Client: What surface of the target does the binder cover?

Consultant: It covers a largely helical face of a phasin domain-containing protein from Rhodobacterales, where aromatic and aliphatic side chains lie among charged ones. Every structure and binding effect discussed here is computed, not measured.

Client: The target sequence is: MVRSVDSALADVMKQTQAAVMLSPALRPWGKQYWQAQAKMLEEAESFAERWFERRHTATNTALKAVDNITNGASNPSDALKIVSDWQRYSMERIVQDFQEWAELCTRCACHVSAAETETGNEAP

The starting design, a minibinder with two helices, is: SSEKARELIRVELGTATLISAMDDNFAEEIEAGKRTGDPEVRELAEKSEEKFRKLRASIMERFEELLE

Folding the sequences together gives this model.
């Protein structure tokens, strides 16, 4: 099995989600809990949309690379260059995946922290 | 072709992770919000449930588009 950056991403997402769900100050019977959840869903929606855009770009450029090899490469050195370029761009997209995941976690933590503050301010 | 296969594996793993995270989050907690007796909390929980369903459906639709 190829161990890859994709597997590490899945593990990180699972661990981070579990930690967020364990916030001790927020309870589902409080409105601040659901307000924070709504904001986090908005952040997740934006993250998912950009993540799929990068996946479409990766797929489309992979198909273009295959086409360039099939129809344009005149020797093995040209084909290797086309593959290496795609792999470089693919690694950059993976770095962006991690960067945007970290930003998502930061913004969600901010939403949780703000909701926790409001819960304390509205105590009887 | 090899490059496309690797990217599709990434899509499958990423999509499964996003859906699993969303599903694990909601069923028990939505029921708790609906049971509170506070109409404002119930309304917020119901809105969150609807937004979750729309997002999950959108993720599945985008995933199916990639498999074409």
């Amino acid at each position: 099995m190829v161990r890859s950056v994709d597997s590490a991403l899945a593990d990180v997402m699972k661990q981070t989600q579990a930690a967020v769900m364990l916030s001790p100050a927020l309870r589902p019977w409080g409105k601040q809990y659901w307000q924070a959840q709504a904001k986090m869903l908005e952040e997740a929606e934006s993250f998912a949309e950009r993540w799929f855009e990068r996946r479409h770009t990766a797929t489309n450029t992979a198909l273009k690379a295959v086409d360039n090899i099939t129809n344009g490469a005149s020797n093995p050195s040209d084909a290797l260059k086309i593959v290496s370029d795609w792999q470089r761009y693919s690694m950059e997209r993976i770095v962006q995946d991690f960067q945007e995941w970290a930003e998502l976690c930061t913004r969600c933590a901010c939403h949780v922290s703000a909701a926790e503050t409001e819960t304390g301010n509205e105590a009887p | 072709s090899s490059e496309k296969a690797r990217e599709l594996i990434r899509v499958e793993l990423g999509t499964a992770t996003l859906i699993s995270a969303m599903d694990d989050n909601f069923a028990e907690e939505i029921e708790a919000g609906k049971r509170t007796g506070d109409p404002e909390v119930r309304e917020l929980a119901e809105k969150s449930e609807e937004k979750f369903r729309k997002l999950r459906a959108s993720i599945m639709e985008r995933f199916e588009e990639l498999l074409e």

Each mutant is compared with the baseline, the best design so far. What happens with E to Y at position 7?

Consultant: The modelled interface deteriorates. In the binder's first helix, E7 forms a salt bridge with target R55 and lies against A58. Tyrosine lacks the negative charge, which may explain why the mutant has no reliable pose.

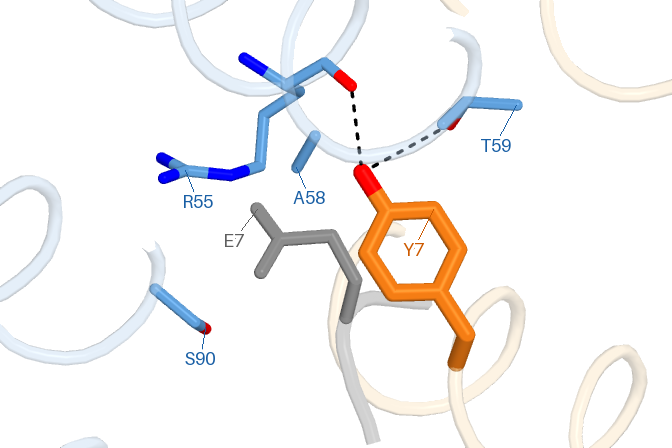
Binder E to Y at position 7 near target R55 and A58, with the old side chain gray, the new one orange and target residues blue. In every panel, a dashed line is a polar contact in that particular model; some don't hold up in repeat predictions, and the text doesn't count them.

Client: And I to V at position 59?

Consultant: That is predicted to impair binding. I59, in the second helix, rests on target A48 and F52. Valine is a carbon shorter and may fill that space less well, though its placement is uncertain.

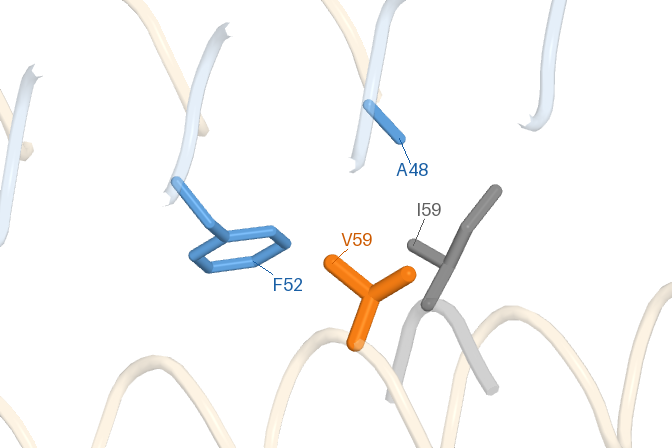
Binder I to V at position 59, with target A48 and F52.

Client: What about G to I at position 33?

Consultant: It is predicted to be damaging. G33, in the first helix, only grazes target W34. A branched side chain could crowd that spot, but there is no dependable pose to confirm a clash.

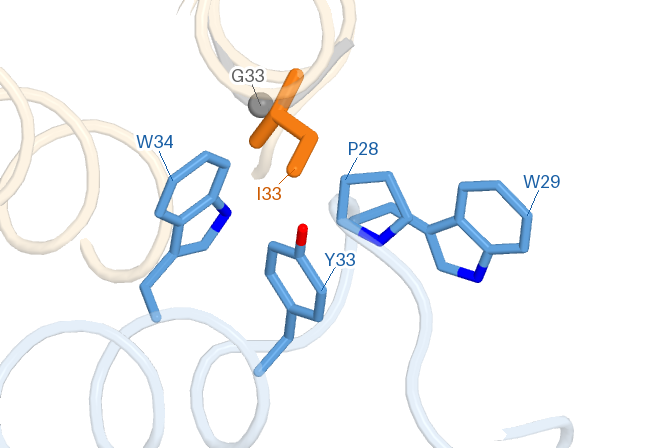
Binder G to I at position 33, laid onto the earlier design's pose, near target W29, Y33 and W34.

Client: How does V to P at position 11 fare?

Consultant: It is predicted to be tolerated, and the baseline stays. V11 leans on target R55, whereas proline has no lasting contact. Binder E3 loses target W86 and binder E7 loses R55 and A58, while binder E29 gains M21. Proline usually strains a helix, and these contacts do not explain the even result.

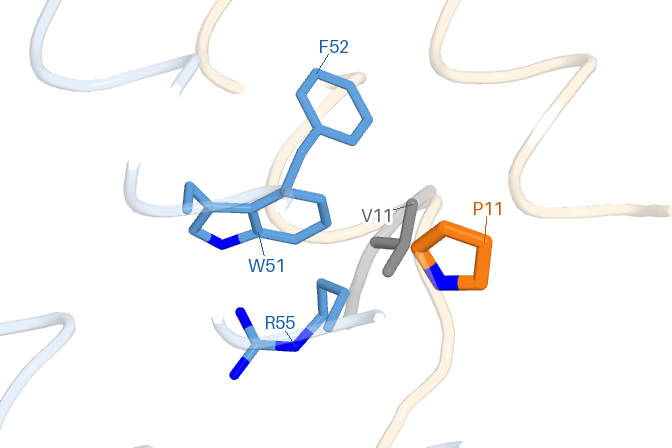
Binder V to P at position 11, with target W51, F52 and R55.

Client: L to W at position 66?

Consultant: This is a predicted loss. Near the end of the second helix, L66 nestles against target F52, R55 and H56. The mutant cannot be placed with confidence, perhaps because tryptophan is too bulky for that niche.

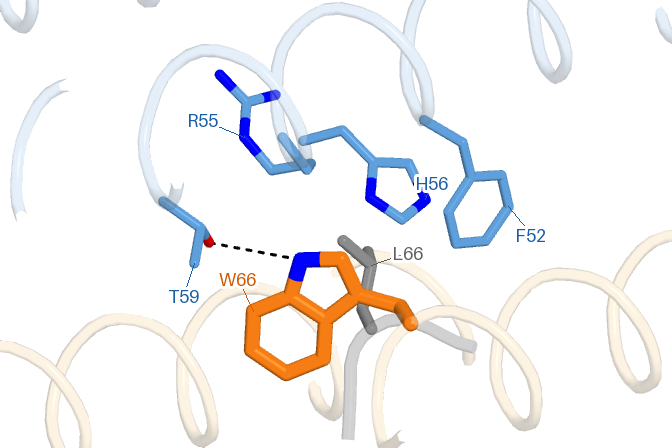
Binder L to W at position 66, with target F52, R55 and H56.

Client: What does K to A at position 51 do?

Consultant: It is predicted to be harmful. Binder K51, in the second helix, lies along target L41 and E42. Alanine removes both a long carbon chain and a positive charge near an acid. Either could matter, and no trustworthy pose emerges.

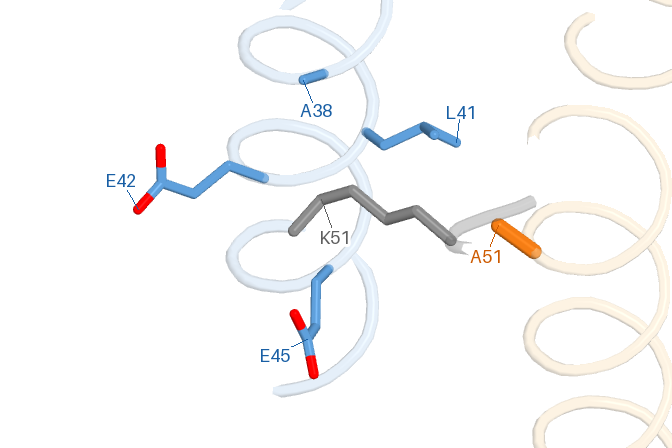
Binder K to A at position 51, with target L41, E42 and E45.

Client: And A to G at position 32?

Consultant: The modelled interface is about as good as before, so the substitution is not kept. Neither residue keeps steady contact at this first-helix position, so the methyl group seems dispensable. Elsewhere, binder I9 picks up target R3.

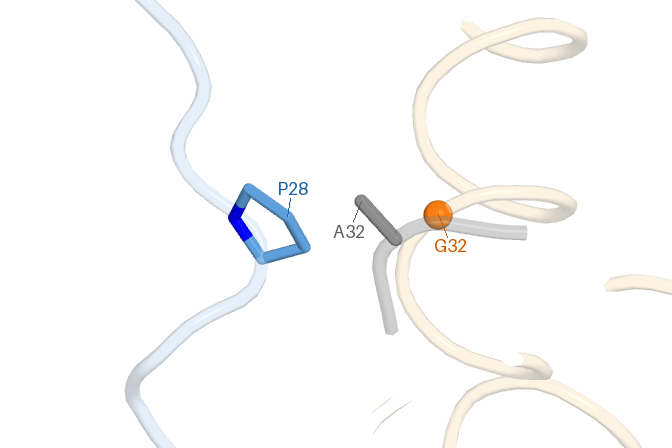
Binder A to G at position 32, with target P28.

Client: What about R to Y at position 6?

Consultant: It is predicted to be harmless, and the baseline stands. Binder R6 merely brushes target Q87, and tyrosine finds no regular partner, so there is probably little to lose.

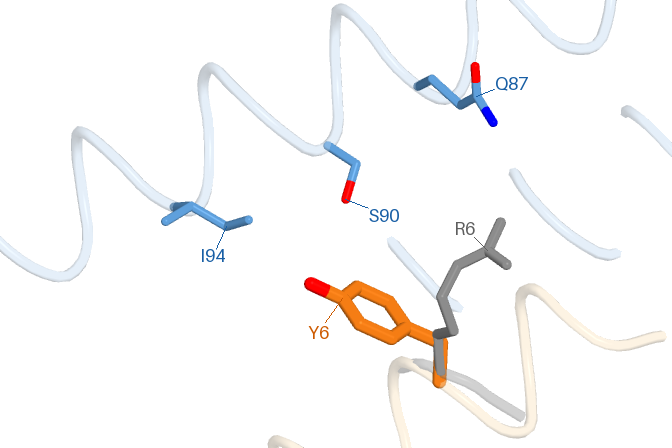
Binder R to Y at position 6, with target Q87, S90 and I94.

Client: L to F at position 18?

Consultant: The modelled interface improves, and this mutant becomes the baseline. L18, midway along the first helix, hardly reaches target A48. Phenylalanine meets F47, A48, W51 and W101, so its larger ring plausibly fills an aromatic pocket that leucine leaves open. The pose also shifts: binder K4 and A5 settle against target V66, A62 and L63, while binder E3 and E7 give up their contacts with W86, R55 and A58.

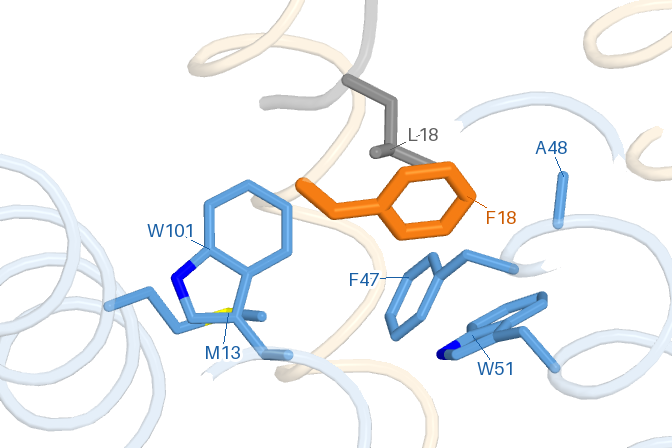
Binder L to F at position 18, with target F47, A48, W51 and W101.

Client: How does L to F at position 44 fare?

Consultant: The predicted loss is large. L44, in the second helix, sits against target K31 and W34. The mutant has no convincing pose; a rigid ring may simply not fit where leucine does.

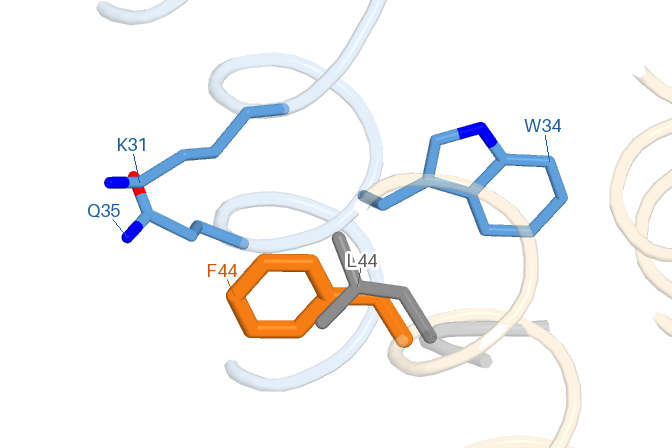
Binder L to F at position 44, with target K31, W34 and Q35.

Client: What about E to Q at position 29 together with R to M at position 62?

Consultant: The pair is predicted to impair binding severely. In this baseline, binder E29 makes a salt bridge with target R27, hydrogen bonds to Q37 and touches P24 and W29. Binder R62 lies on target F52. Both charges disappear, as does any reliable pose, and neither substitution can be singled out.

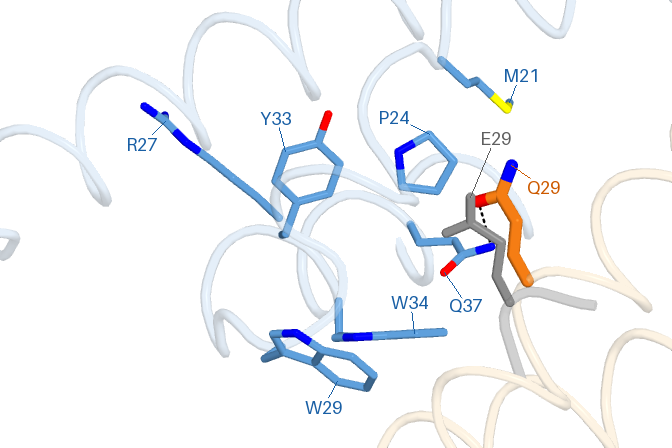
Binder E to Q at position 29, with target P24, R27, W29 and Q37.

Client: And F to Y at position 18?

Consultant: The modelled interface deteriorates sharply. F18 sits among target F47, A48, W51 and W101. Tyrosine adds only a hydroxyl, but burying it without a hydrogen-bond partner would be costly. That is an inference, since the mutant's placement is uncertain.

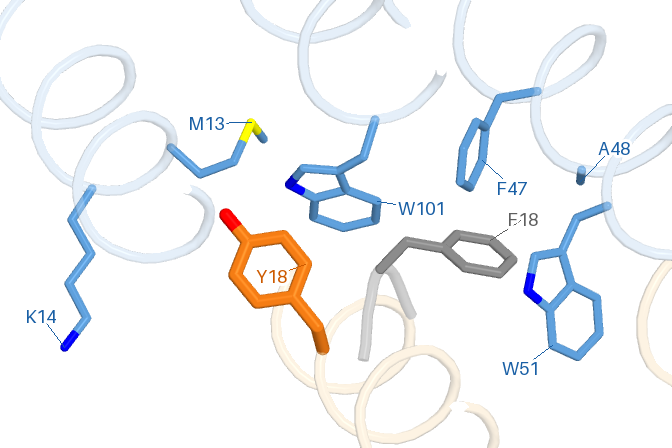
Binder F to Y at position 18, with target F47, A48, W51 and W101.

Client: F to Y at position 63?

Consultant: It is predicted to be damaging. F63, in the second helix, contacts target W51 and F52, while tyrosine keeps only F52. The pose shifts, with binder E7 and V11 returning to target R55 and binder K4 and A5 leaving V66, A62 and L63. The hydroxyl may suit this nonpolar patch poorly.

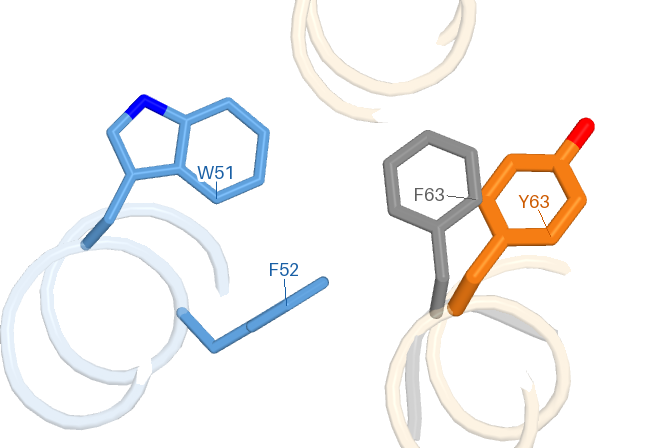
Binder F to Y at position 63, with target W51 and F52.

Client: What happens with D to E at position 24 plus E to S at position 29?

Consultant: Together they are predicted to be very harmful. In the first helix, D24 forms a salt bridge with target K14, and E29 another with target R27. Lengthening one acid and removing the other could upset both, but no credible pose results, and this mutant alone cannot divide the blame.

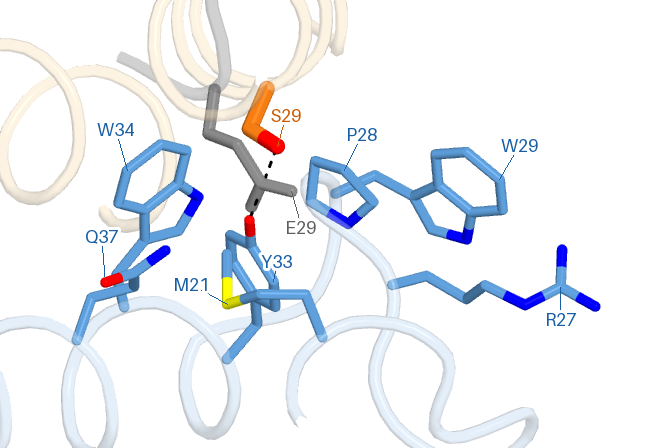
Binder E to S at position 29, with target R27, W29, Y33 and Q37.

Client: And V to L at position 11?

Consultant: That is predicted to impair binding. Binder V11 now touches target V2, while leucine reaches I94 instead, and binder E29 loses its salt bridge to R27. Since proline is tolerated here in the starting design, the trouble may be leucine's extra bulk more than any need for valine.

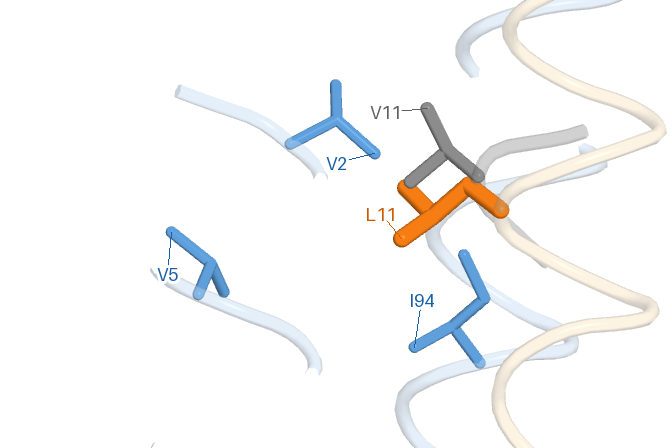
Binder V to L at position 11, with target V2, V5 and I94.

Client: What about E to S at position 29 alone?

Consultant: It is a predicted loss, though milder than when paired with the substitution at 24, which suggests that one adds harm. Serine hydrogen bonds to target Y33 and touches W34, but gives up glutamate's links to R27 and Q37, probably for lack of charge and reach. Binder E12, A21 and F26 also lose target R93, W101 and M40, respectively.

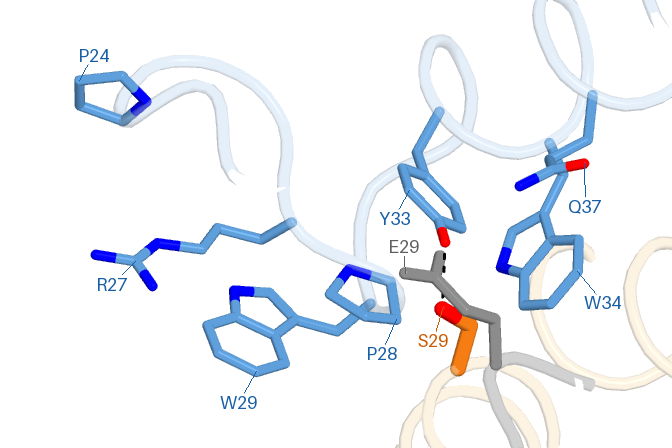
Binder E to S at position 29, with target R27, Y33, W34 and Q37.

Client: I to F at position 19 with L to F at position 55?

Consultant: The pair is predicted to be advantageous, and both enter the baseline. Binder I19 has no steady contact, whereas F19 meets target F47, A48, W51 and F52. On the second helix, L55 touches target E45, while F55 spreads over L41, A44, E45 and A48. Binder M22 gains F47 and W101, and binder E29 gains Y33, although some contacts go, including E29's hydrogen bond to Q37. Fuller coverage of nonpolar surface probably helps, but neither ring can take the credit alone.

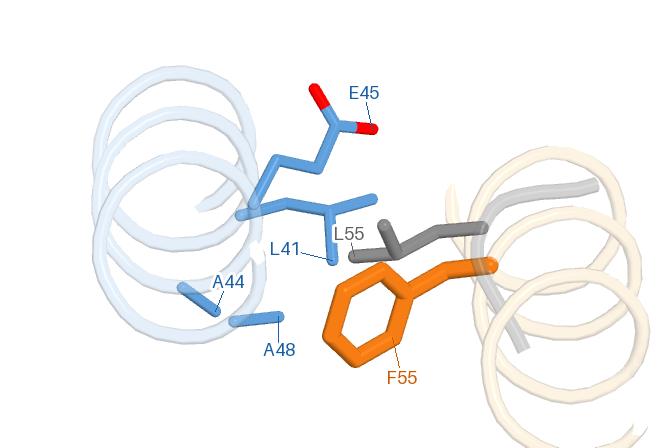
Binder L to F at position 55, with target L41, A44, E45 and A48.

Client: How does L to Y at position 66 fare?

Consultant: The modelled interface deteriorates badly. Of leucine's target partners, F52, R55 and H56, tyrosine retains only F52. Binder F19 also loses F52, and binder E29 loses Y33. Together with the tryptophan result, this suggests the niche is poorly shaped for large rings.

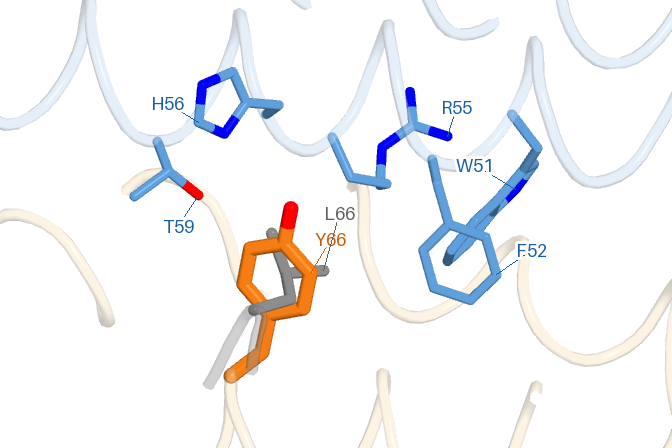
Binder L to Y at position 66, with target F52, R55 and H56.

Client: And V to D at position 41?

Consultant: It is predicted to improve binding and is carried forward. Early in the second helix, V41 rests on target W34. Aspartate instead forms a salt bridge with R27 in a target loop, and that charge pairing plausibly outweighs the lost packing. Binder E12 gains target A58 and binder F26 gains A44, while binder N25 leaves M21.

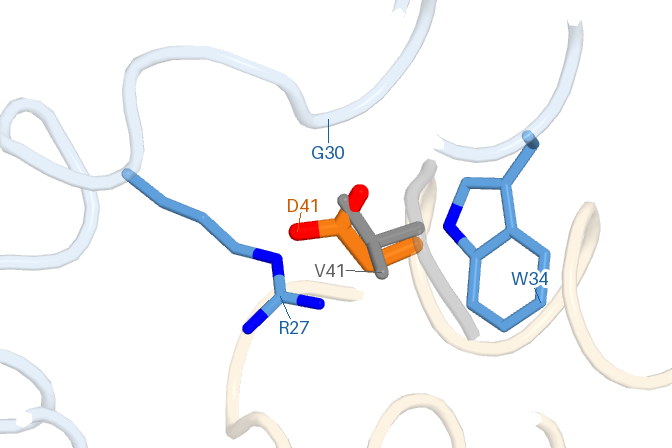
Binder V to D at position 41, with the old binder laid onto the new pose, near target R27, G30 and W34.

Client: Which design comes out best overall?

Consultant: The one carrying L to F at position 18, I to F at position 19, V to D at position 41 and L to F at position 55. Its predicted gain over the start is large, and its interface is modelled with confidence.

Its sequence is: SSEKARELIRVELGTATFFSAMDDNFAEEIEAGKRTGDPEDRELAEKSEEKFRKFRASIMERFEELLE

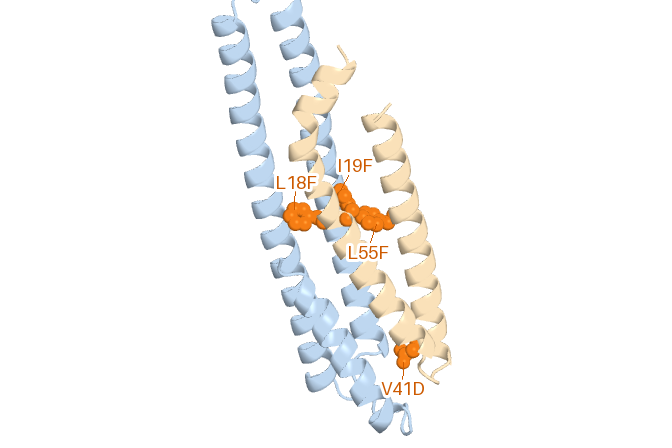
The whole final complex, with the target pale blue, the binder pale orange and side chains that differ from the start as orange spheres.

Client: So what does this target want from a binder?

Consultant: The predictions favor a nonpolar core against target F47, A48, W51, F52 and W101. Phenylalanine suits binder positions 18 and 63, and 19 and 55 as a pair, with 55 extending the cover toward target L41 and A44. Aliphatic side chains of the right size complete the packing: isoleucine at 59 against F52, leucine at 66 beside F52, R55 and H56, and leucine at 44 against K31 and W34.

Around that core, they favor aspartate at 41 to pair with target R27, glutamate at 29 near Y33 and Q37, and lysine over alanine at 51. In the final model, binder E12 also forms salt bridges with target R55 and R93, and binder R62 with E49, though neither is tested alone. Binder positions 6 and 32 look permissive in the starting design.

The predictions disfavor tyrosine at 7, 18 and 63, large rings at 44 and 66, added bulk at 11 and 33, and shortening the side chains at 29 and 59. Larger nonpolar side chains appear to pay only where the target leaves space to fill.